Researcher: A phenylalanine lies amid the mostly helical site on our target, an ArnR1-like winged helix-turn-helix domain-containing protein from Methanosarcinaceae.

The target sequence: MKRRSRTDIAVDILRVAMNGAKKTHIVYEVNLNFNIAQKYLEMLKEKELIRHENGIFITTDKGKVFQEMAKELKL

The starting minibinder, 81 residues long: NNLSIEEILRLIEEAFRRFLRASRYHPRYARRKAREARRRAREARRRGRRREALRILQYAKDLLEAYFIFMELEGLSPRNQ

How do they meet?

Modeller: All structures and outcomes here come from computational prediction, not measurement. The binder's third helix lies across target Thr7, Phe66 and Met69, while its first two helices reach the target's C-terminal end.

Researcher: Every substitution is in the binder. I claim that glycine 48 to aspartate, glutamine 58 to arginine and tyrosine 59 to arginine together improve on the start. Agree?

Modeller: Disagree; predicted binding is far worse. Tyr59 rests against target Met69 and Glu72 and hydrogen-bonds to the latter. Arginine instead pairs with target Glu68, and the binder shifts. Positions 48 and 58 make no steady contact, so suspicion falls on 59.

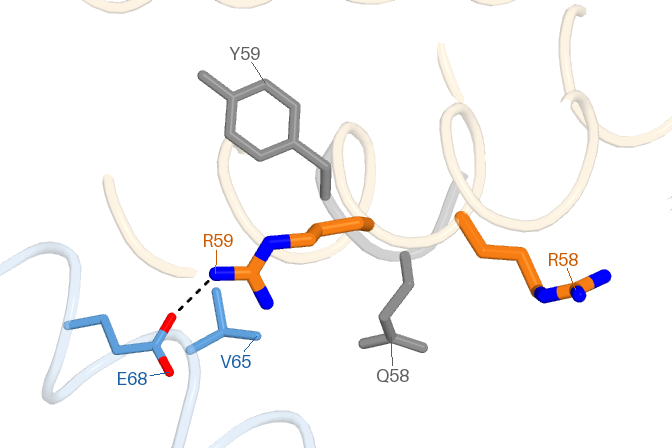
Tyrosine 59 to arginine and glutamine 58 to arginine, with the old binder laid onto the new pose, old side chains gray, new ones orange, and target Val65 and Glu68 blue. Only one of the repeated predictions is pictured each time, with dashes for its possible hydrogen bonds; only those that persist from model to model count as bonds in the text.

Researcher: Do tyrosine 29 to glutamate, lysine 33 to histidine and tyrosine 67 to phenylalanine help?

Modeller: No, modelled binding is worse. The original residues cover target Glu72 through Leu75, with a salt bridge to Glu72 and a hydrogen bond to Lys74. Their replacements only graze target Leu73, which suggests a looser hold on that end.

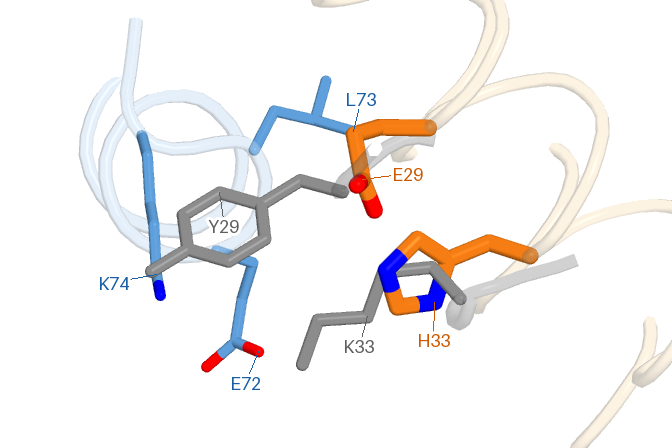
Tyrosine 29 to glutamate and lysine 33 to histidine, with target Glu72, Leu73 and Lys74.

Researcher: How does tyrosine 59 to lysine look?

Modeller: Poor; predicted binding deteriorates sharply. Lysine finds no lasting partner, and binder Phe19 loses target Leu73. A flexible, charged chain seems a poor replacement for a ring lying against target Met69.

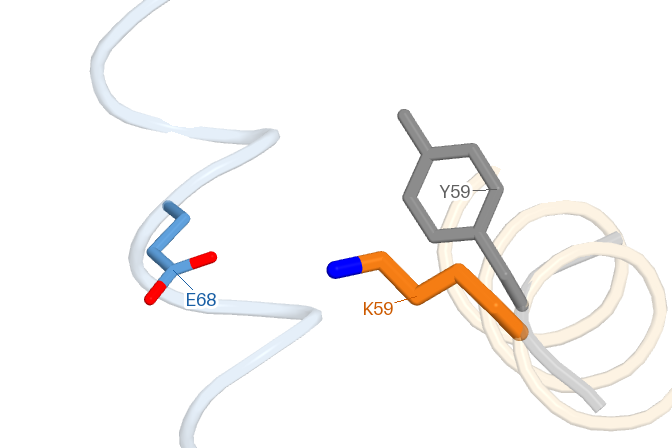
Tyrosine 59 to lysine, with target Glu68 and the old binder laid onto the new pose.

Researcher: Does leucine 73 to alanine raise, lower or preserve binding?

Modeller: It lowers predicted binding greatly. Binder Leu73 nestles among target Thr7, Ala10 and Met43, whereas alanine only brushes Arg6 and Thr7. A lone methyl group probably leaves this largely nonpolar patch unfilled.

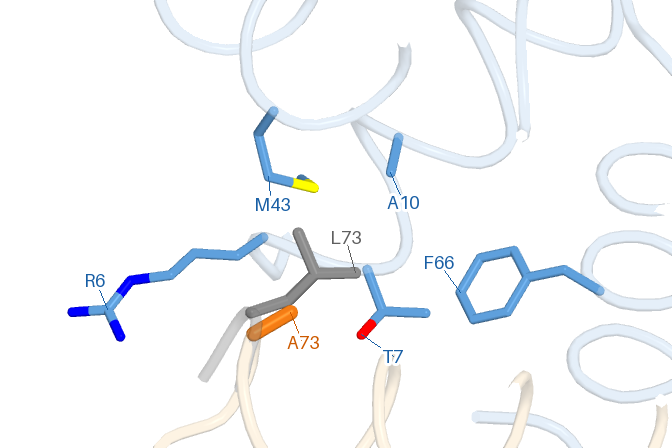
Leucine 73 to alanine, with target Arg6, Thr7, Ala10 and Met43.

Researcher: Suppose tyrosine 29 to lysine, lysine 33 to asparagine and isoleucine 69 to valine make a better binder. Agree?

Modeller: Disagree; it is predicted to be about equal. Positions 29 and 33 now only skim target Glu72, and valine keeps target Phe66 but loses Leu49. New contacts may compensate: binder Pro27 meets target Leu73, and binder Ala30 forms a backbone hydrogen bond with target Glu72. The start remains the running best.

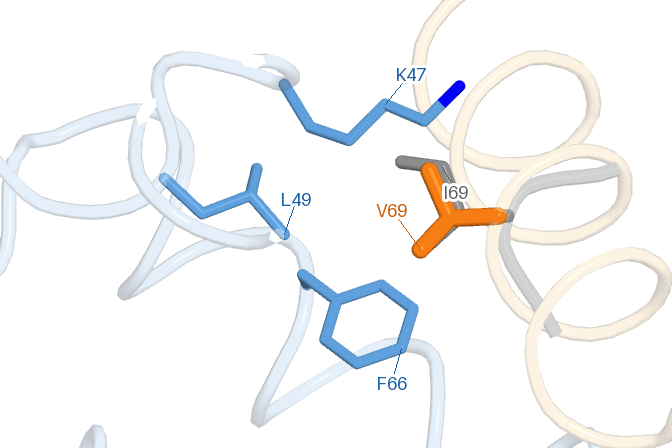
Isoleucine 69 to valine, with target Lys47, Leu49 and Phe66.

Researcher: Do lysine 33 to asparagine, glutamate 72 to tyrosine and glutamate 74 to glutamine improve binding?

Modeller: No, it is expected to be far worse. The original residues form salt bridges to target Glu72 and Lys47, and hydrogen bonds to target Arg6 and Thr7. Losing these may matter, but the variant cannot be placed reliably, so its contacts are unknown.

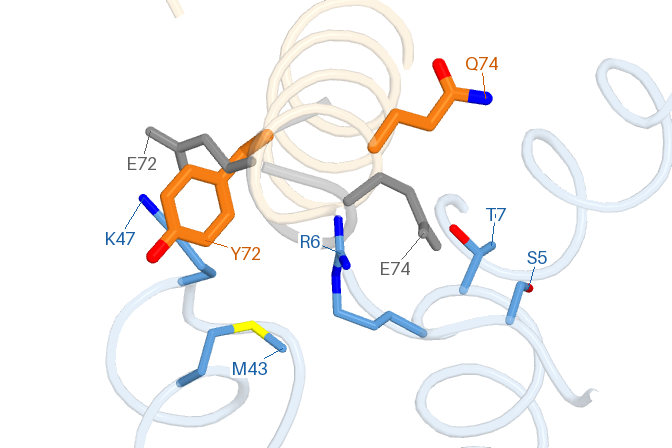
Glutamate 74 to glutamine and glutamate 72 to tyrosine, with target Arg6, Thr7 and Lys47.

Researcher: How about tyrosine 59 to lysine, leucine 63 to methionine and alanine 66 to serine?

Modeller: Poor; computed binding falls steeply. In a shifted pose, lysine pairs with target Glu68, methionine lies against Val65, Glu68 and Met69, and serine keeps alanine's neighbours, target Phe66 and Met69. The lysine is very costly alone, so the other two cannot be judged.

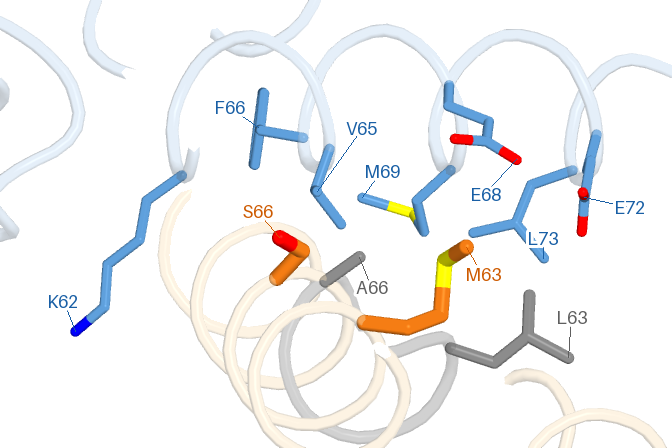
Alanine 66 to serine and leucine 63 to methionine, with target Val65, Phe66, Glu68 and Met69.

Researcher: Does leucine 73 to arginine raise, lower or preserve binding?

Modeller: It lowers modelled binding greatly, leaving no trustworthy pose. Taken with the alanine result, this suggests that the patch at target Thr7, Ala10 and Met43 wants nonpolar bulk.

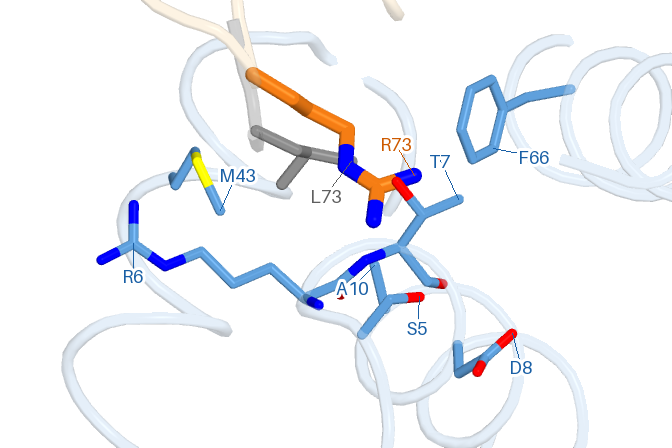
Leucine 73 to arginine, laid onto the earlier design's pose, with target Thr7, Ala10 and Met43.

Researcher: I claim aspartate 62 to asparagine beats the running best. Agree?

Modeller: Agree, it is predicted to bind better, and it becomes the running best. Both residues touch target Val65 and Met69, so contacts don't explain the gain. Perhaps a neutral amide is easier to bury against nonpolar side chains than a charge is.

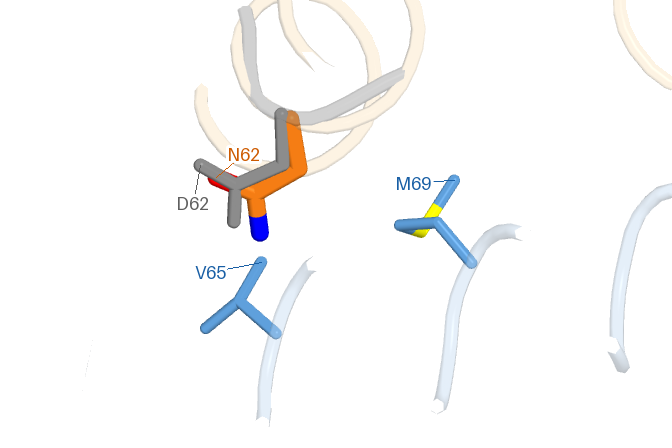
Aspartate 62 to asparagine, with target Val65 and Met69.

Researcher: Does adding phenylalanine 16 to leucine, leucine 63 to methionine and phenylalanine 70 to tyrosine help?

Modeller: Yes, predicted binding rises greatly, and all three carry forward. Tyr70 keeps target Thr7 and trades Leu75 for Ala70 and Leu73. Met63 keeps only target Met69, and position 16 has no steady contact either way. The pose shifts, bringing binder Phe19 and Tyr29 onto target Met69 as binder Tyr59 leaves it. This repacking may underlie the gain, but no single substitution can take the credit.

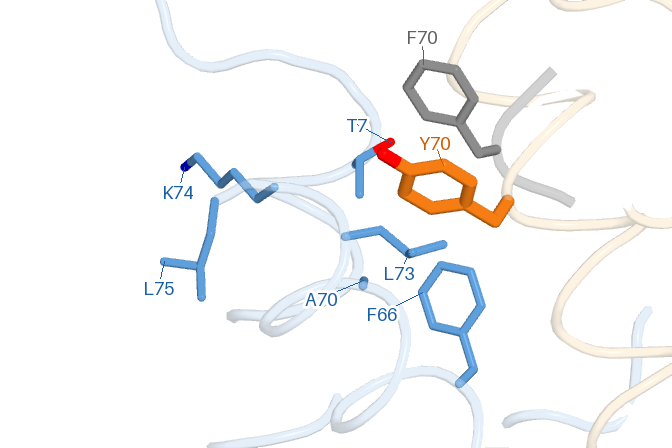
Phenylalanine 70 to tyrosine, with target Thr7, Ala70, Leu73 and Leu75.

Researcher: How do tyrosine 29 to tryptophan, leucine 73 to methionine and glutamate 74 to leucine look?

Modeller: Poor; expected binding drops a long way. Tryptophan keeps tyrosine's partners and methionine touches more of the target than leucine does, so added contact is no guarantee. Hydrogen bonds may be the cost: position 74 loses its bond to target Thr7, and the binder backbone loses those to target Arg6.

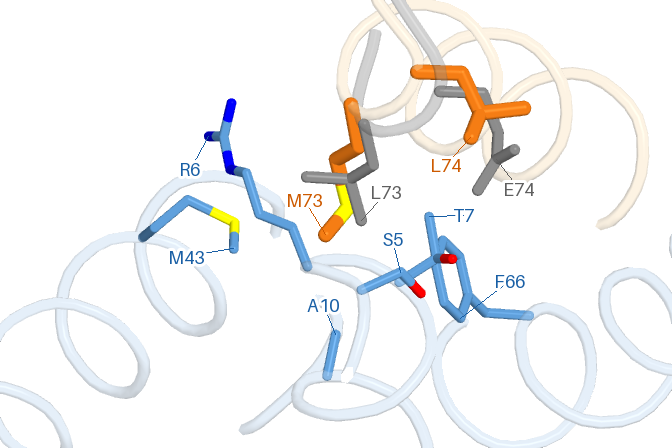
Leucine 73 to methionine and glutamate 74 to leucine, with target Arg6, Thr7, Ala10 and Met43.

Researcher: Do asparagine 62 to tyrosine, glutamate 65 to histidine and alanine 66 to threonine raise, lower or preserve binding?

Modeller: They lower computed binding sharply. Histidine gives up the salt bridge to target Lys62, and tyrosine exchanges that lysine for target Met69. Threonine puts a branched side chain against target Phe66 and Met69, and the binder shifts. Lost charge pairing and crowding are both plausible causes.

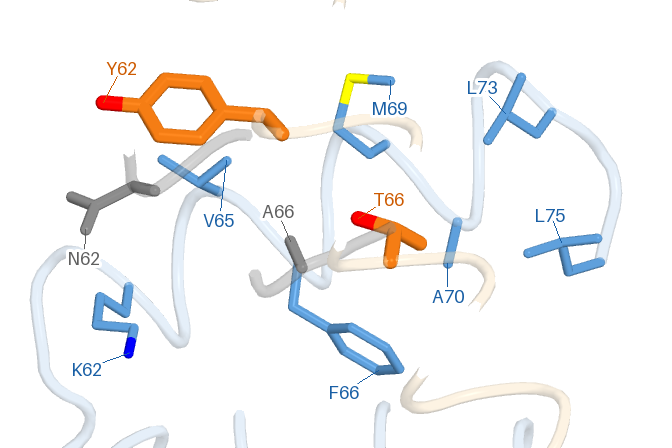
Alanine 66 to threonine and asparagine 62 to tyrosine, with target Lys62, Val65, Phe66 and Met69.

Researcher: Say alanine 34 to valine, alanine 66 to serine and tyrosine 70 to phenylalanine give a better binder. Agree?

Modeller: Disagree; it is predicted to bind far worse. Position 34 makes no steady contact, and phenylalanine retains tyrosine's partners. Serine hydrogen-bonds to the backbone of target Phe66 but loses Val65, while binder Arg32 loses its salt bridge to target Glu72. Burying a hydroxyl may be costly, though the variant doesn't isolate it.

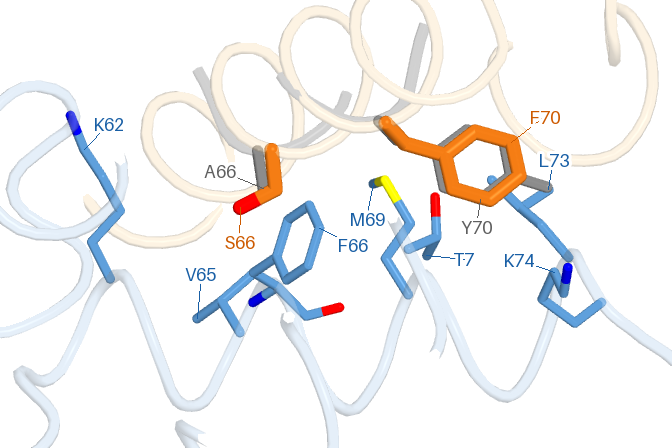
Tyrosine 70 to phenylalanine and alanine 66 to serine, with target Thr7, Phe66, Met69 and Leu73.

Researcher: Do glutamate 65 to aspartate, isoleucine 69 to glutamine and tyrosine 70 to glutamate strengthen binding?

Modeller: No, modelled binding is far weaker. The shorter aspartate hardly reaches target Lys62. Glutamine hydrogen-bonds to the backbone of target Lys47 but loses Leu49. In the shifted pose, glutamate sits among target Phe66, Ala70 and Leu75, probably poor surroundings for a charge.

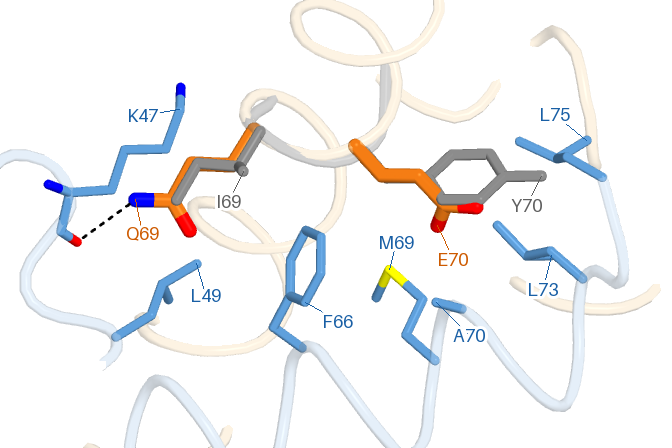
Tyrosine 70 to glutamate and isoleucine 69 to glutamine, with target Lys47, Leu49, Phe66 and Ala70.

Researcher: What is the outlook for methionine 63 to leucine, isoleucine 69 to methionine and glutamate 72 to leucine?

Modeller: Unfavorable; predicted binding declines. Position 63 regains target Leu73 and position 69 adds target Met43, but position 72 loses its salt bridge to target Lys47 and its backbone hydrogen bond to Arg6. Those losses, or the accompanying shift in pose, may outweigh the extra packing.

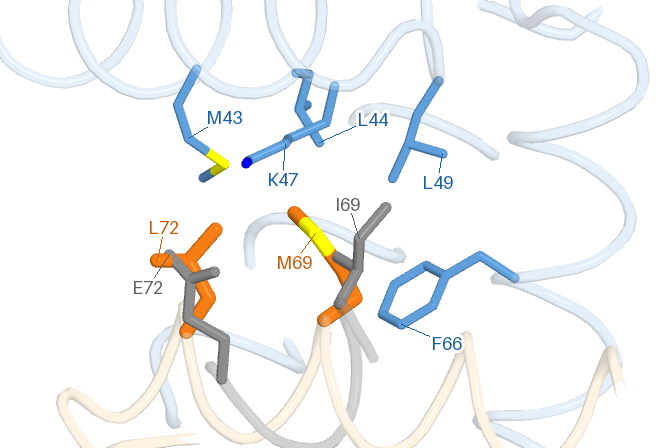
Isoleucine 69 to methionine and glutamate 72 to leucine, with target Met43, Lys47, Leu49 and Phe66.

Researcher: Do asparagine 62 to histidine, alanine 66 to serine and glutamate 74 to glutamine raise, lower or preserve binding?

Modeller: They lower expected binding greatly. The replaced residues meet target Lys62, Val65, Phe66, Met69 and Thr7, but the new arrangement is too uncertain to interpret. Ser66 and Gln74 both appear in earlier setbacks, though never alone.

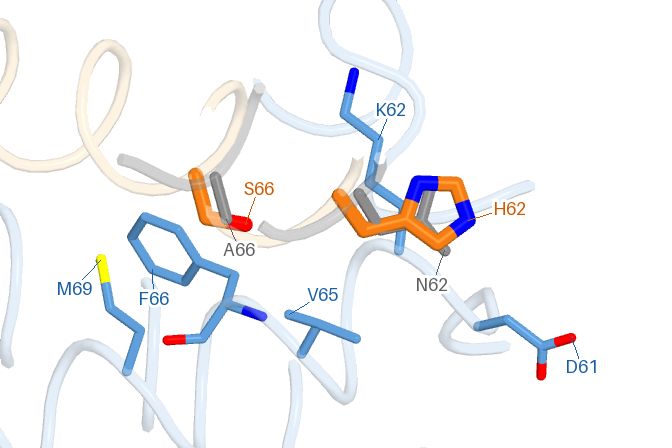
Alanine 66 to serine and asparagine 62 to histidine, with target Lys62, Val65, Phe66 and Met69.

Researcher: I claim arginine 32 to lysine improves on the running best. Agree?

Modeller: Disagree; predicted binding is about equal, so arginine stays. Lysine drops the salt bridge to target Glu72, and the binder resettles with its Phe19 on target Leu73 and its Tyr29 on target Lys74. That bridge appears dispensable.

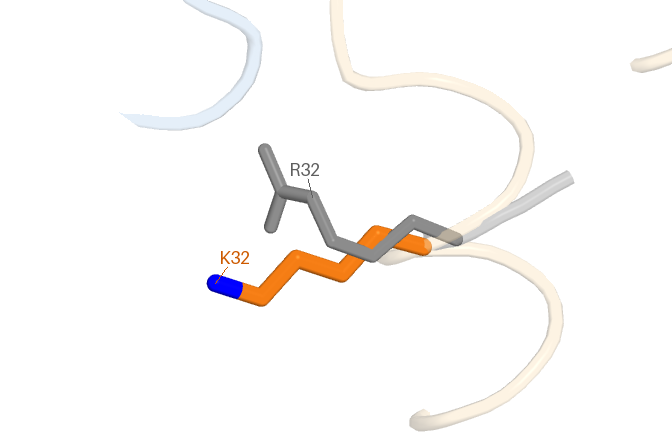
Arginine 32 to lysine, with the old binder laid onto the new pose and no target residue near enough to draw.

Researcher: Which design is best overall?

Modeller: The one combining aspartate 62 to asparagine, phenylalanine 16 to leucine, leucine 63 to methionine and phenylalanine 70 to tyrosine. It is predicted to bind far better than the start, with a confidently modelled interface.

Its sequence: NNLSIEEILRLIEEALRRFLRASRYHPRYARRKAREARRRAREARRRGRRREALRILQYAKNMLEAYFIYMELEGLSPRNQ

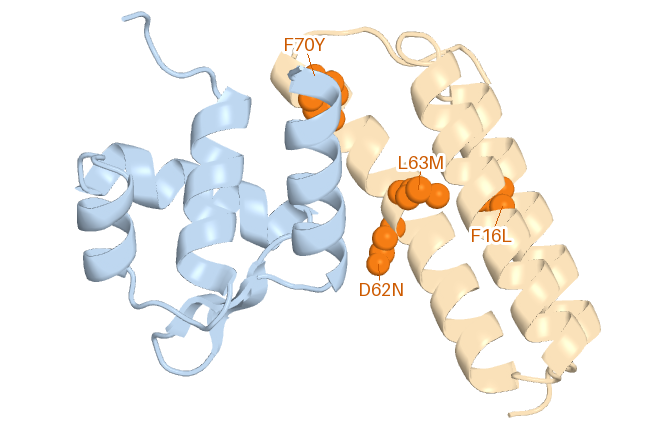
The final complex, target pale blue and binder pale orange, with side chains that differ from the start as orange spheres.

Researcher: What does this target want from a binder?

Modeller: The predictions favor a helix with a largely nonpolar face over target Val65, Phe66 and Met69. On the binder, that means neutral Asn62, small Ala66, hydrophobic Met63, Ile69 and Leu73, and aromatic rings at 59 and 70. Around that face they favor glutamates at 65, 72 and 74, meeting target Lys62, Lys47 and Thr7 respectively. Binder positions 29, 32 and 33 tolerate some changes, apparently when other contacts compensate.

The clearest things to avoid, each seen alone, are lysine at 59, aspartate at 62, and alanine or arginine at 73. The predictions also lean against a hydroxyl at 66, a negative charge at 70 and replacing the three glutamates, though that evidence comes only from combined substitutions.